# Mutating an antibody Fv against the TRAM domain of RimO

The target was the TRAM domain of ribosomal protein uS12 methylthiotransferase RimO from Aliarcobacter butzleri.

Target sequence: ESEVGKTFEVYIDGESEEHEYLLSARKTIWAPSIDGEIYINDNELSEGEQIKFGQIYTVKITELVGDKLLATVIK

Starting Fv, with heavy (HC) and light (LC) chains each numbered sequentially: VH: EVQLVESGGGLVQPGGSLRLSCAASGFTYSKLDAHWVRQAPGKGLEWVAYIRSGGSTTYYADSVKGRFTISADTSKNTAYLQMNSLRAEDTAVYYCARIISSDQYGFFAYWGQGTLVTVSS VL: DIQMTQSPSSLSASVGDRVTITCRASQSIDDDLAWYQQKPGKAPKLLIYSASYLRSGVPSRFSGSRSGTDFTLTISSLQPEDFATYYCQQYDSWPLTFGQGTKVEIK

All structures and binding effects described here were computed, and none has been tested experimentally.

## HC p.Tyr110Glu

This CDR-H3 mutant underperformed the starting design in silico. HC Tyr110 had rested against target Glu20 and Tyr21 and hydrogen-bonded to the Tyr21 backbone. With glutamate, the complex could not be modelled reliably. Replacing an aromatic ring with a negative charge beside Glu20 probably sacrificed packing and added repulsion.

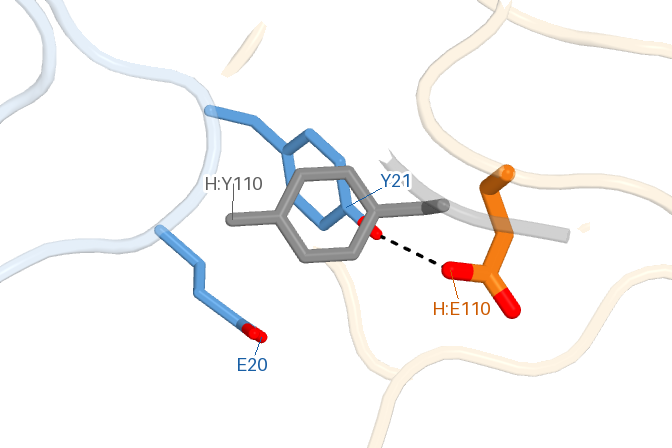
HC p.Tyr110Glu near target Glu20 and Tyr21, with the old side chain gray, the new one orange and target residues blue. Throughout, dashed lines are the polar contacts of just the one model drawn; the discussion ignores those that don't recur across predictions.

## HC p.Thr57Tyr, p.Ile99Gly and p.Ser101Ile

Predicted affinity rose sharply, making this mutant the best design so far. In CDR-H3, HC Ser101 had offered only a backbone hydrogen bond to target Tyr21. Isoleucine nestled among target Tyr21, Leu22, Leu23, Ile40, Asn41 and Asp42, a partly hydrophobic patch suited to a branched, nonpolar side chain.

HC Tyr57 in CDR-H2 reached target Glu47, where threonine had made no lasting contact. HC Gly99 only grazed target Tyr21, but neighboring HC Arg98 gained packing and a hydrogen bond with it, perhaps because glycine made room. Any of these mutations may have contributed.

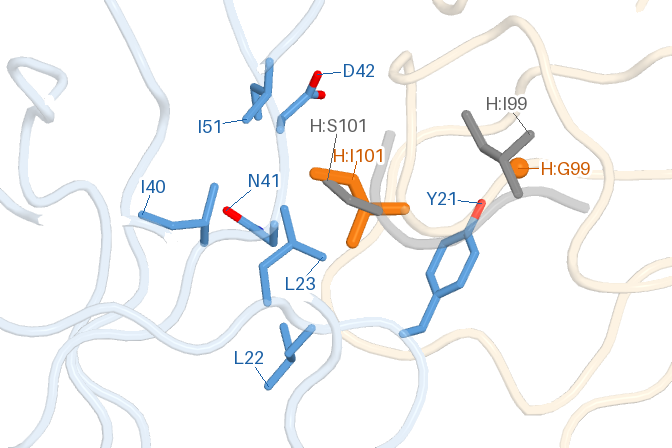
HC p.Ser101Ile and p.Ile99Gly with target Tyr21, Leu22, Leu23, Ile40, Asn41, Asp42 and Ile51.

## HC p.Ala34Ser and p.Phe107Pro, LC p.Tyr91Asp

The modelled interface deteriorated badly. Proline at HC 107 gave up phenylalanine's contact with target Phe53, while LC Asp91 in CDR-L3 gained a backbone hydrogen bond to target Gln50. HC 34 in CDR-H1 stayed off the target with either side chain. HC Ile101 also lost target Tyr21 and Ile40, suggesting a shifted loop, though the responsible mutation was unclear.

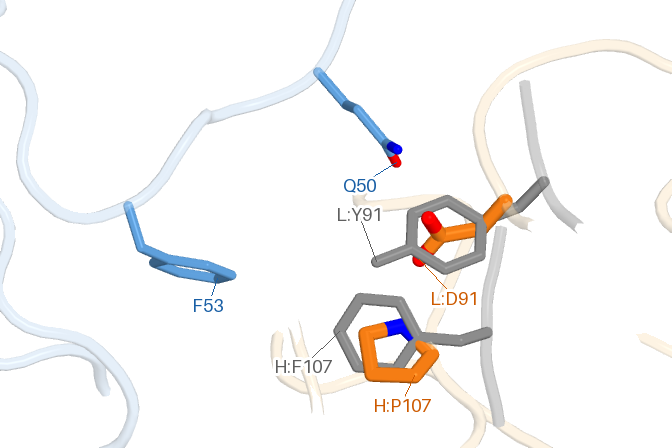
HC p.Phe107Pro and LC p.Tyr91Asp with target Gln50 and Phe53.

## HC p.Ile100Tyr, LC p.Arg55Lys and p.Ser56Val

The predicted effect was strongly negative, and no dependable binding mode emerged. All three original residues had engaged target Glu15: HC Ile100 by packing, LC Arg55 in CDR-L2 through a salt bridge, and LC Ser56 through a backbone hydrogen bond. Ile100 had also touched target Leu23, and tyrosine may have been too bulky for that space.

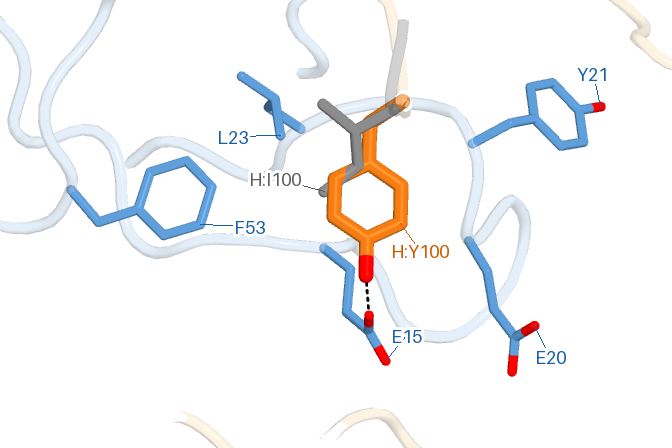
HC p.Ile100Tyr with target Glu15, Glu20, Tyr21, Leu23 and Phe53.

## HC p.Tyr29Trp, LC p.Tyr53Phe and p.Ser56Thr

Predicted affinity fell steeply. HC Tyr29 in CDR-H1 had lain against target Leu22, Val65, Lys68 and Leu70, with a backbone hydrogen bond to Asn41. Tryptophan left that largely nonpolar surface for target Tyr21, perhaps because the larger ring did not fit. LC Phe53 still touched target Phe53 but, lacking a hydroxyl, lost the hydrogen bond to its backbone. LC Thr56 kept the bond to target Glu15 and added packing.

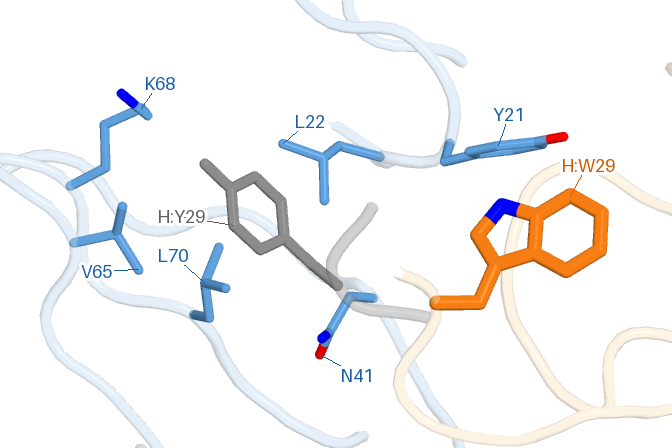
HC p.Tyr29Trp with target Tyr21, Leu22, Asn41, Val65, Lys68 and Leu70.

## HC p.Ser102Ile, LC p.Tyr49Leu and p.Tyr53Trp

This mutant underperformed in silico despite some new contacts. HC Ile102 added packing with target Asp42 and a backbone hydrogen bond to Asn43, and LC Trp53 reached target Asp13 but lost the hydrogen bond to target Phe53. Leucine at framework position LC 49 gave up tyrosine's packing and hydrogen bond with target Glu15. HC Tyr29 also slipped off target Leu22 and Val65. The losses apparently outweighed the gains.

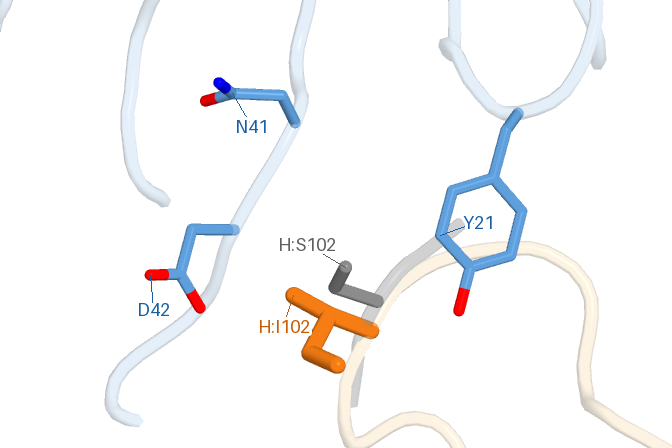
HC p.Ser102Ile with target Tyr21, Asn41 and Asp42.

## HC p.Ser30Arg, p.Gly99Leu and p.Asp103Tyr

Here the modelled interface deteriorated severely, leaving no trustworthy placement of the Fv. HC Ser30 and Gly99 had sat by target Tyr21. HC Asp103 had formed backbone hydrogen bonds to target Asn43 and Gln50, despite lying near the like-charged Asp42. Every replacement was larger, so crowding was a plausible cause.

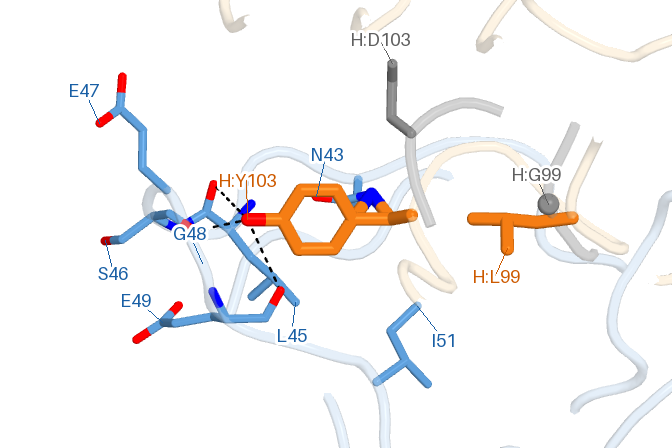
HC p.Asp103Tyr and p.Gly99Leu with target Asn43, Leu45, Ser46, Glu47, Gly48, Glu49 and Ile51.

## HC p.Arg52Lys and p.Gln104Tyr, LC p.Ser50Tyr

The predicted effect was negative. Lysine at HC 52 in CDR-H2 kept the charge but lost arginine's hydrogen bond to the target Asn43 backbone, possibly for lack of reach. HC Tyr104 still bonded to the target Ile51 backbone but traded packing with Ile51 for target Phe53. LC Tyr50 leaned against target Lys52 and Phe53, while HC Ile101 lost target Tyr21. The extra aromatic contacts did not appear to compensate.

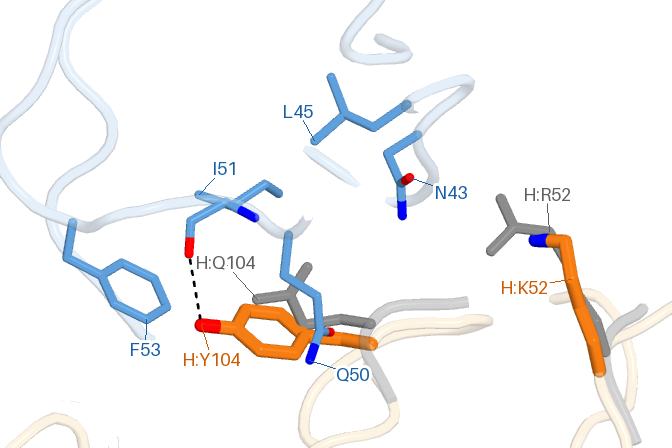
HC p.Gln104Tyr and p.Arg52Lys with target Asn43, Leu45, Gln50, Ile51 and Phe53.

## HC p.Ser53Arg, p.Tyr57Asp and p.Tyr59Arg

This CDR-H2 mutant underperformed by a wide margin in silico, and its orientation was uncertain. HC Ser53 had made no lasting contact, but HC Tyr57 had packed against target Glu47 and HC Tyr59 had hydrogen-bonded to it. Both rings were removed, and the new aspartate may have repelled Glu47.

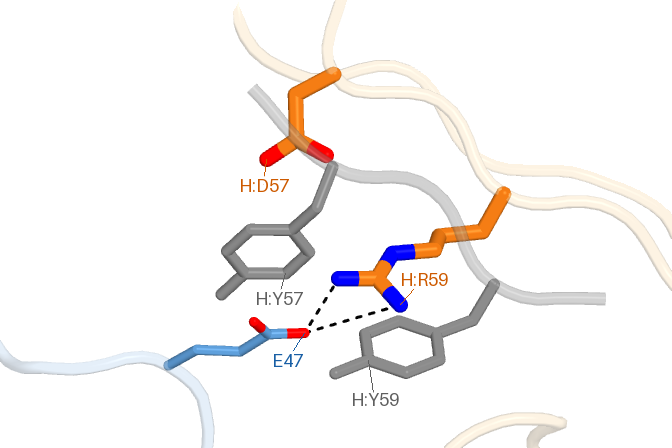
HC p.Tyr59Arg and p.Tyr57Asp with target Glu47.

## HC p.Asp33Asn and p.Gly99Val, LC p.Tyr49Leu

Predicted affinity dropped substantially. HC Asn33 and Val99 lost their predecessors' faint contacts with target Tyr21, and LC Leu49 again kept target Phe53 but let go of Glu15. HC Arg98 lost its hydrogen bond to Tyr21, consistent with a side chain at HC 99 getting in the way, and HC Tyr57 left target Glu47.

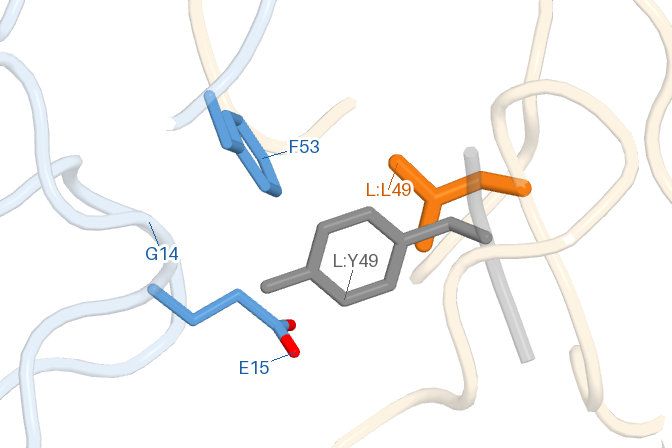
LC p.Tyr49Leu with target Gly14, Glu15 and Phe53.

## HC p.Ile100Leu and p.Asp103Asn, LC p.Tyr91Asp

The modelled interface improved, and this mutant became the best design so far. HC Asp103 had placed a negative charge beside target Asp42. Asparagine, similar in shape but neutral, hydrogen-bonded to it instead, plausibly turning repulsion into attraction. HC Leu100 kept target Glu15 and swapped Leu23 for Phe53. LC Asp91 hydrogen-bonded to target Gln50 through both backbone and side chain, where tyrosine had lacked a stable contact. The individual contributions could not be separated.

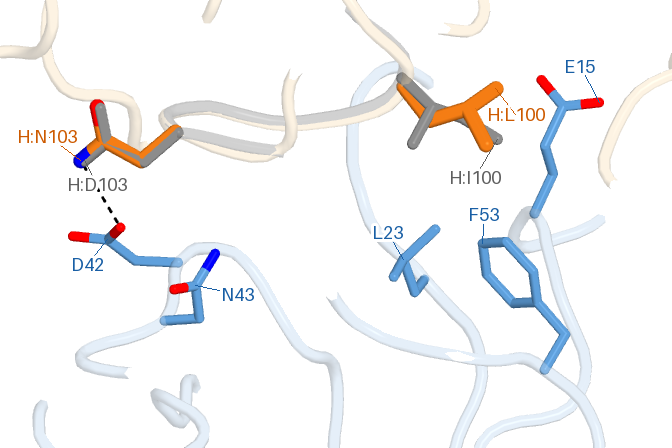
HC p.Ile100Leu and p.Asp103Asn with target Glu15, Leu23, Asp42, Asn43 and Phe53.

## LC p.Arg55His

Predicted affinity was essentially unchanged, so the mutation was not kept. Histidine replaced arginine's salt bridge to target Glu15 with a hydrogen bond and preserved the packing, while HC Leu100 picked up target Leu23. A polar partner for Glu15 seemed sufficient here, even without a full charge.

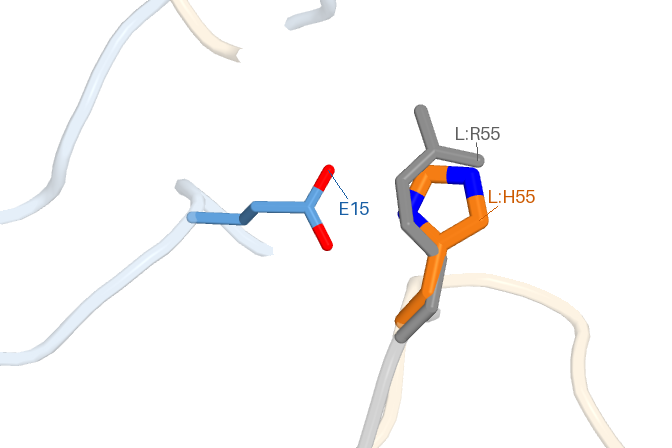
LC p.Arg55His with target Glu15.

## HC p.Arg52Pro and p.Gln104Asn, LC p.Tyr53Val

A large negative effect was predicted. Proline at HC 52 lost the hydrogen bond to the target Asn43 backbone. HC Gln104 had packed against and hydrogen-bonded to target Gln50 and Ile51, whereas asparagine, one methylene shorter, only brushed Asn43 and Gln50. LC Val53 still touched target Phe53. Long polar side chains appeared to suit this target loop.

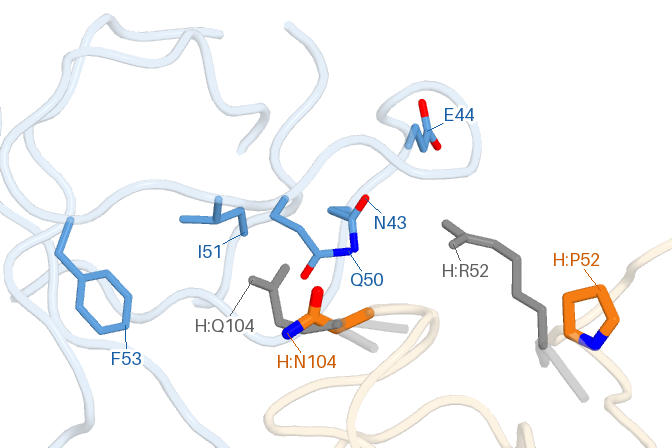
HC p.Gln104Asn and p.Arg52Pro with target Asn43, Glu44, Gln50, Ile51 and Phe53.

## HC p.Gly99Glu and p.Ser102Asn, LC p.Tyr53Ile

The modelled interface deteriorated markedly. HC Glu99 found no stable partner, and HC Asn102 exchanged serine's backbone hydrogen bond to target Tyr21 for packing with Asp42. LC Ile53 stayed on target Phe53, but HC Leu100 and Phe107 both lost it, and HC Tyr105 lost its bond to target Gly48. These scattered losses suggested a displaced CDR-H3.

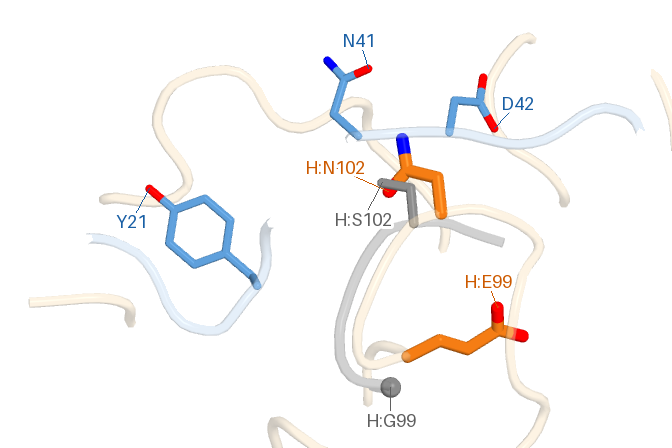
HC p.Ser102Asn and p.Gly99Glu with target Tyr21, Asn41 and Asp42.

## HC p.Tyr29Gly and p.Tyr59His, LC p.Tyr53Glu

Predicted affinity fell. Glycine at HC 29 left target Val65, Lys68 and Leu70 uncovered and only skimmed Asn41 and Glu63. HC His59 kept the hydrogen bond to target Glu47 but not the packing. LC Glu53 hardly reached target Phe53, and LC Asp30 lost its salt bridge to target Lys52. Removing three tyrosines probably cost too much buried surface.

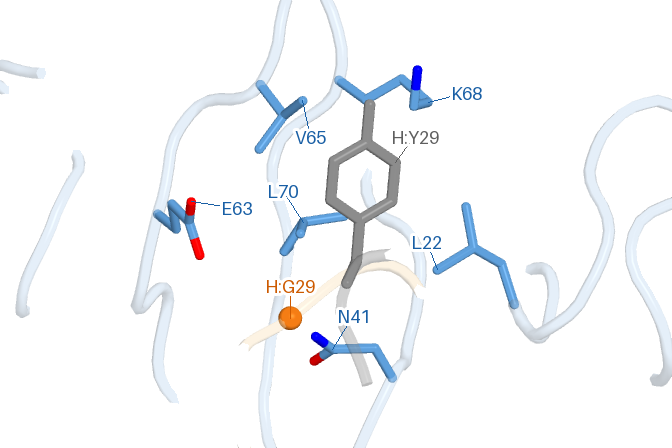
HC p.Tyr29Gly with target Leu22, Asn41, Glu63, Val65, Lys68 and Leu70.

## HC p.Tyr57Thr and p.Asn103Ser, LC p.Ser93Asn

This mutant heavily underperformed the best design so far in silico. Restoring threonine at HC 57 removed the contact with target Glu47. HC Ser103 kept the hydrogen bonds to target Asp42 and Asn43 but lost packing with Asp42. LC 93 remained off the target, and LC Ser56 lost its bond to target Glu15. These modest changes did not fully explain so large a drop.

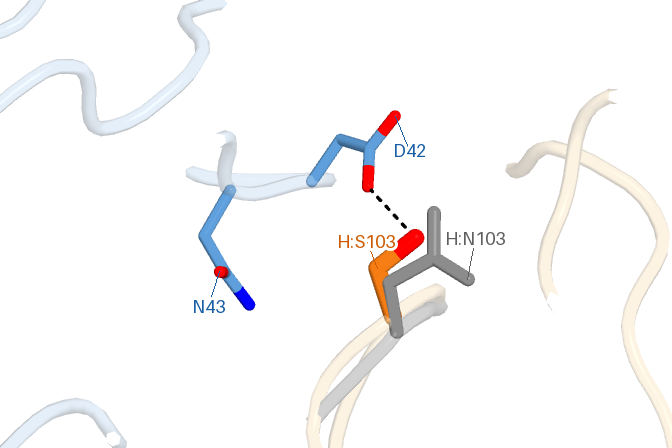
HC p.Asn103Ser with target Asp42 and Asn43.

## HC p.Phe107Pro

The predicted effect was positive, and the mutation was kept. Proline gave up the contact with target Phe53 and made no lasting one of its own. However, HC Gly106 gained a backbone hydrogen bond to target Gln50, LC Asp32 packed against target Lys52, and LC Asp92 formed a salt bridge with that lysine. Proline may have reshaped CDR-H3 so its neighbors sat better.

The same mutation had fared badly alongside HC p.Ala34Ser and LC p.Tyr91Asp. Since LC Asp91 was present here too, HC Ser34 or the absence of HC Leu100 and Asn103 may explain the difference.

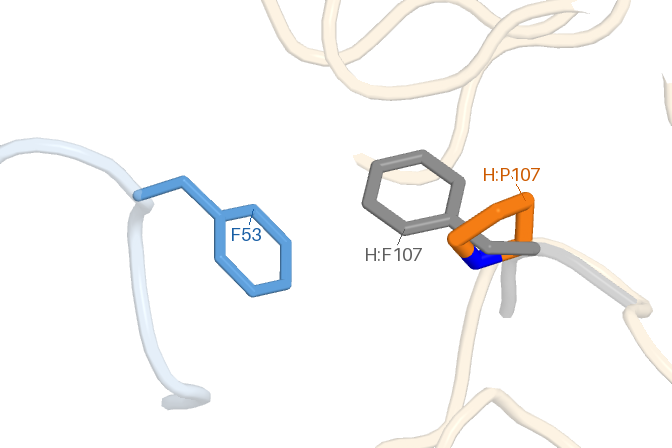
HC p.Phe107Pro with target Phe53.

## What the predictions favor against this target

The best design overall carried HC p.Thr57Tyr, p.Ile99Gly, p.Ile100Leu, p.Ser101Ile, p.Asp103Asn and p.Phe107Pro, plus LC p.Tyr91Asp. It far outperformed the starting Fv in silico, with a confidently modelled interface.

Final sequence: VH: EVQLVESGGGLVQPGGSLRLSCAASGFTYSKLDAHWVRQAPGKGLEWVAYIRSGGSYTYYADSVKGRFTISADTSKNTAYLQMNSLRAEDTAVYYCARGLISNQYGPFAYWGQGTLVTVSS VL: DIQMTQSPSSLSASVGDRVTITCRASQSIDDDLAWYQQKPGKAPKLLIYSASYLRSGVPSRFSGSRSGTDFTLTISSLQPEDFATYYCQQDDSWPLTFGQGTKVEIK

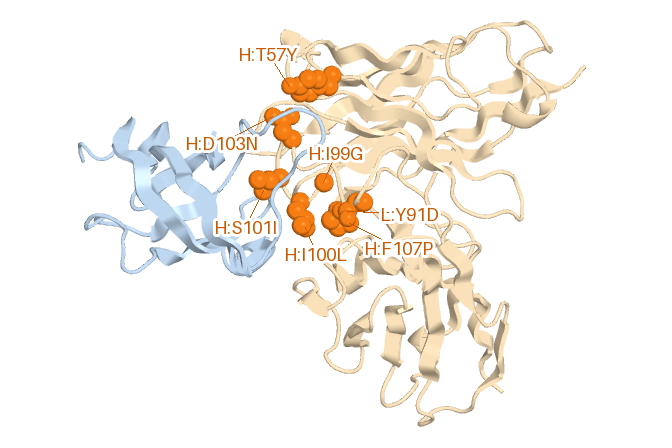
The final complex, with the target pale blue, the binder pale orange and side chains that differ from the start as orange spheres.

Most mutations were tested in groups, so preferences at single positions remain inferences. Around target Tyr21, Leu22, Leu23 and Ile40, the predictions favored a branched hydrophobic residue at HC 101, with glycine at HC 99, serine at HC 102 and tyrosine at HC 110. Tyrosines also suited HC 29 against target Val65 and Leu70, HC 57 and 59 against target Glu47, and LC 49 and 53 against target Phe53, which HC Leu100 also covered.

The polar surface called for matched partners: neutral HC Asn103 for target Asp42, long HC Arg52 and Gln104 for the Asn43 to Ile51 stretch, and arginine or histidine at LC 55 for Glu15. Light-chain aspartates suited target Gln50 and Lys52, and proline at HC 107 seemed to help indirectly.

The predictions argued against negative charges beside target Glu20, Asp42 or Glu47, larger residues at HC 99, shorter ones at HC 52 or 104, and replacement of the interface tyrosines at HC 29, 57, 59 and 110 or LC 49 and 53.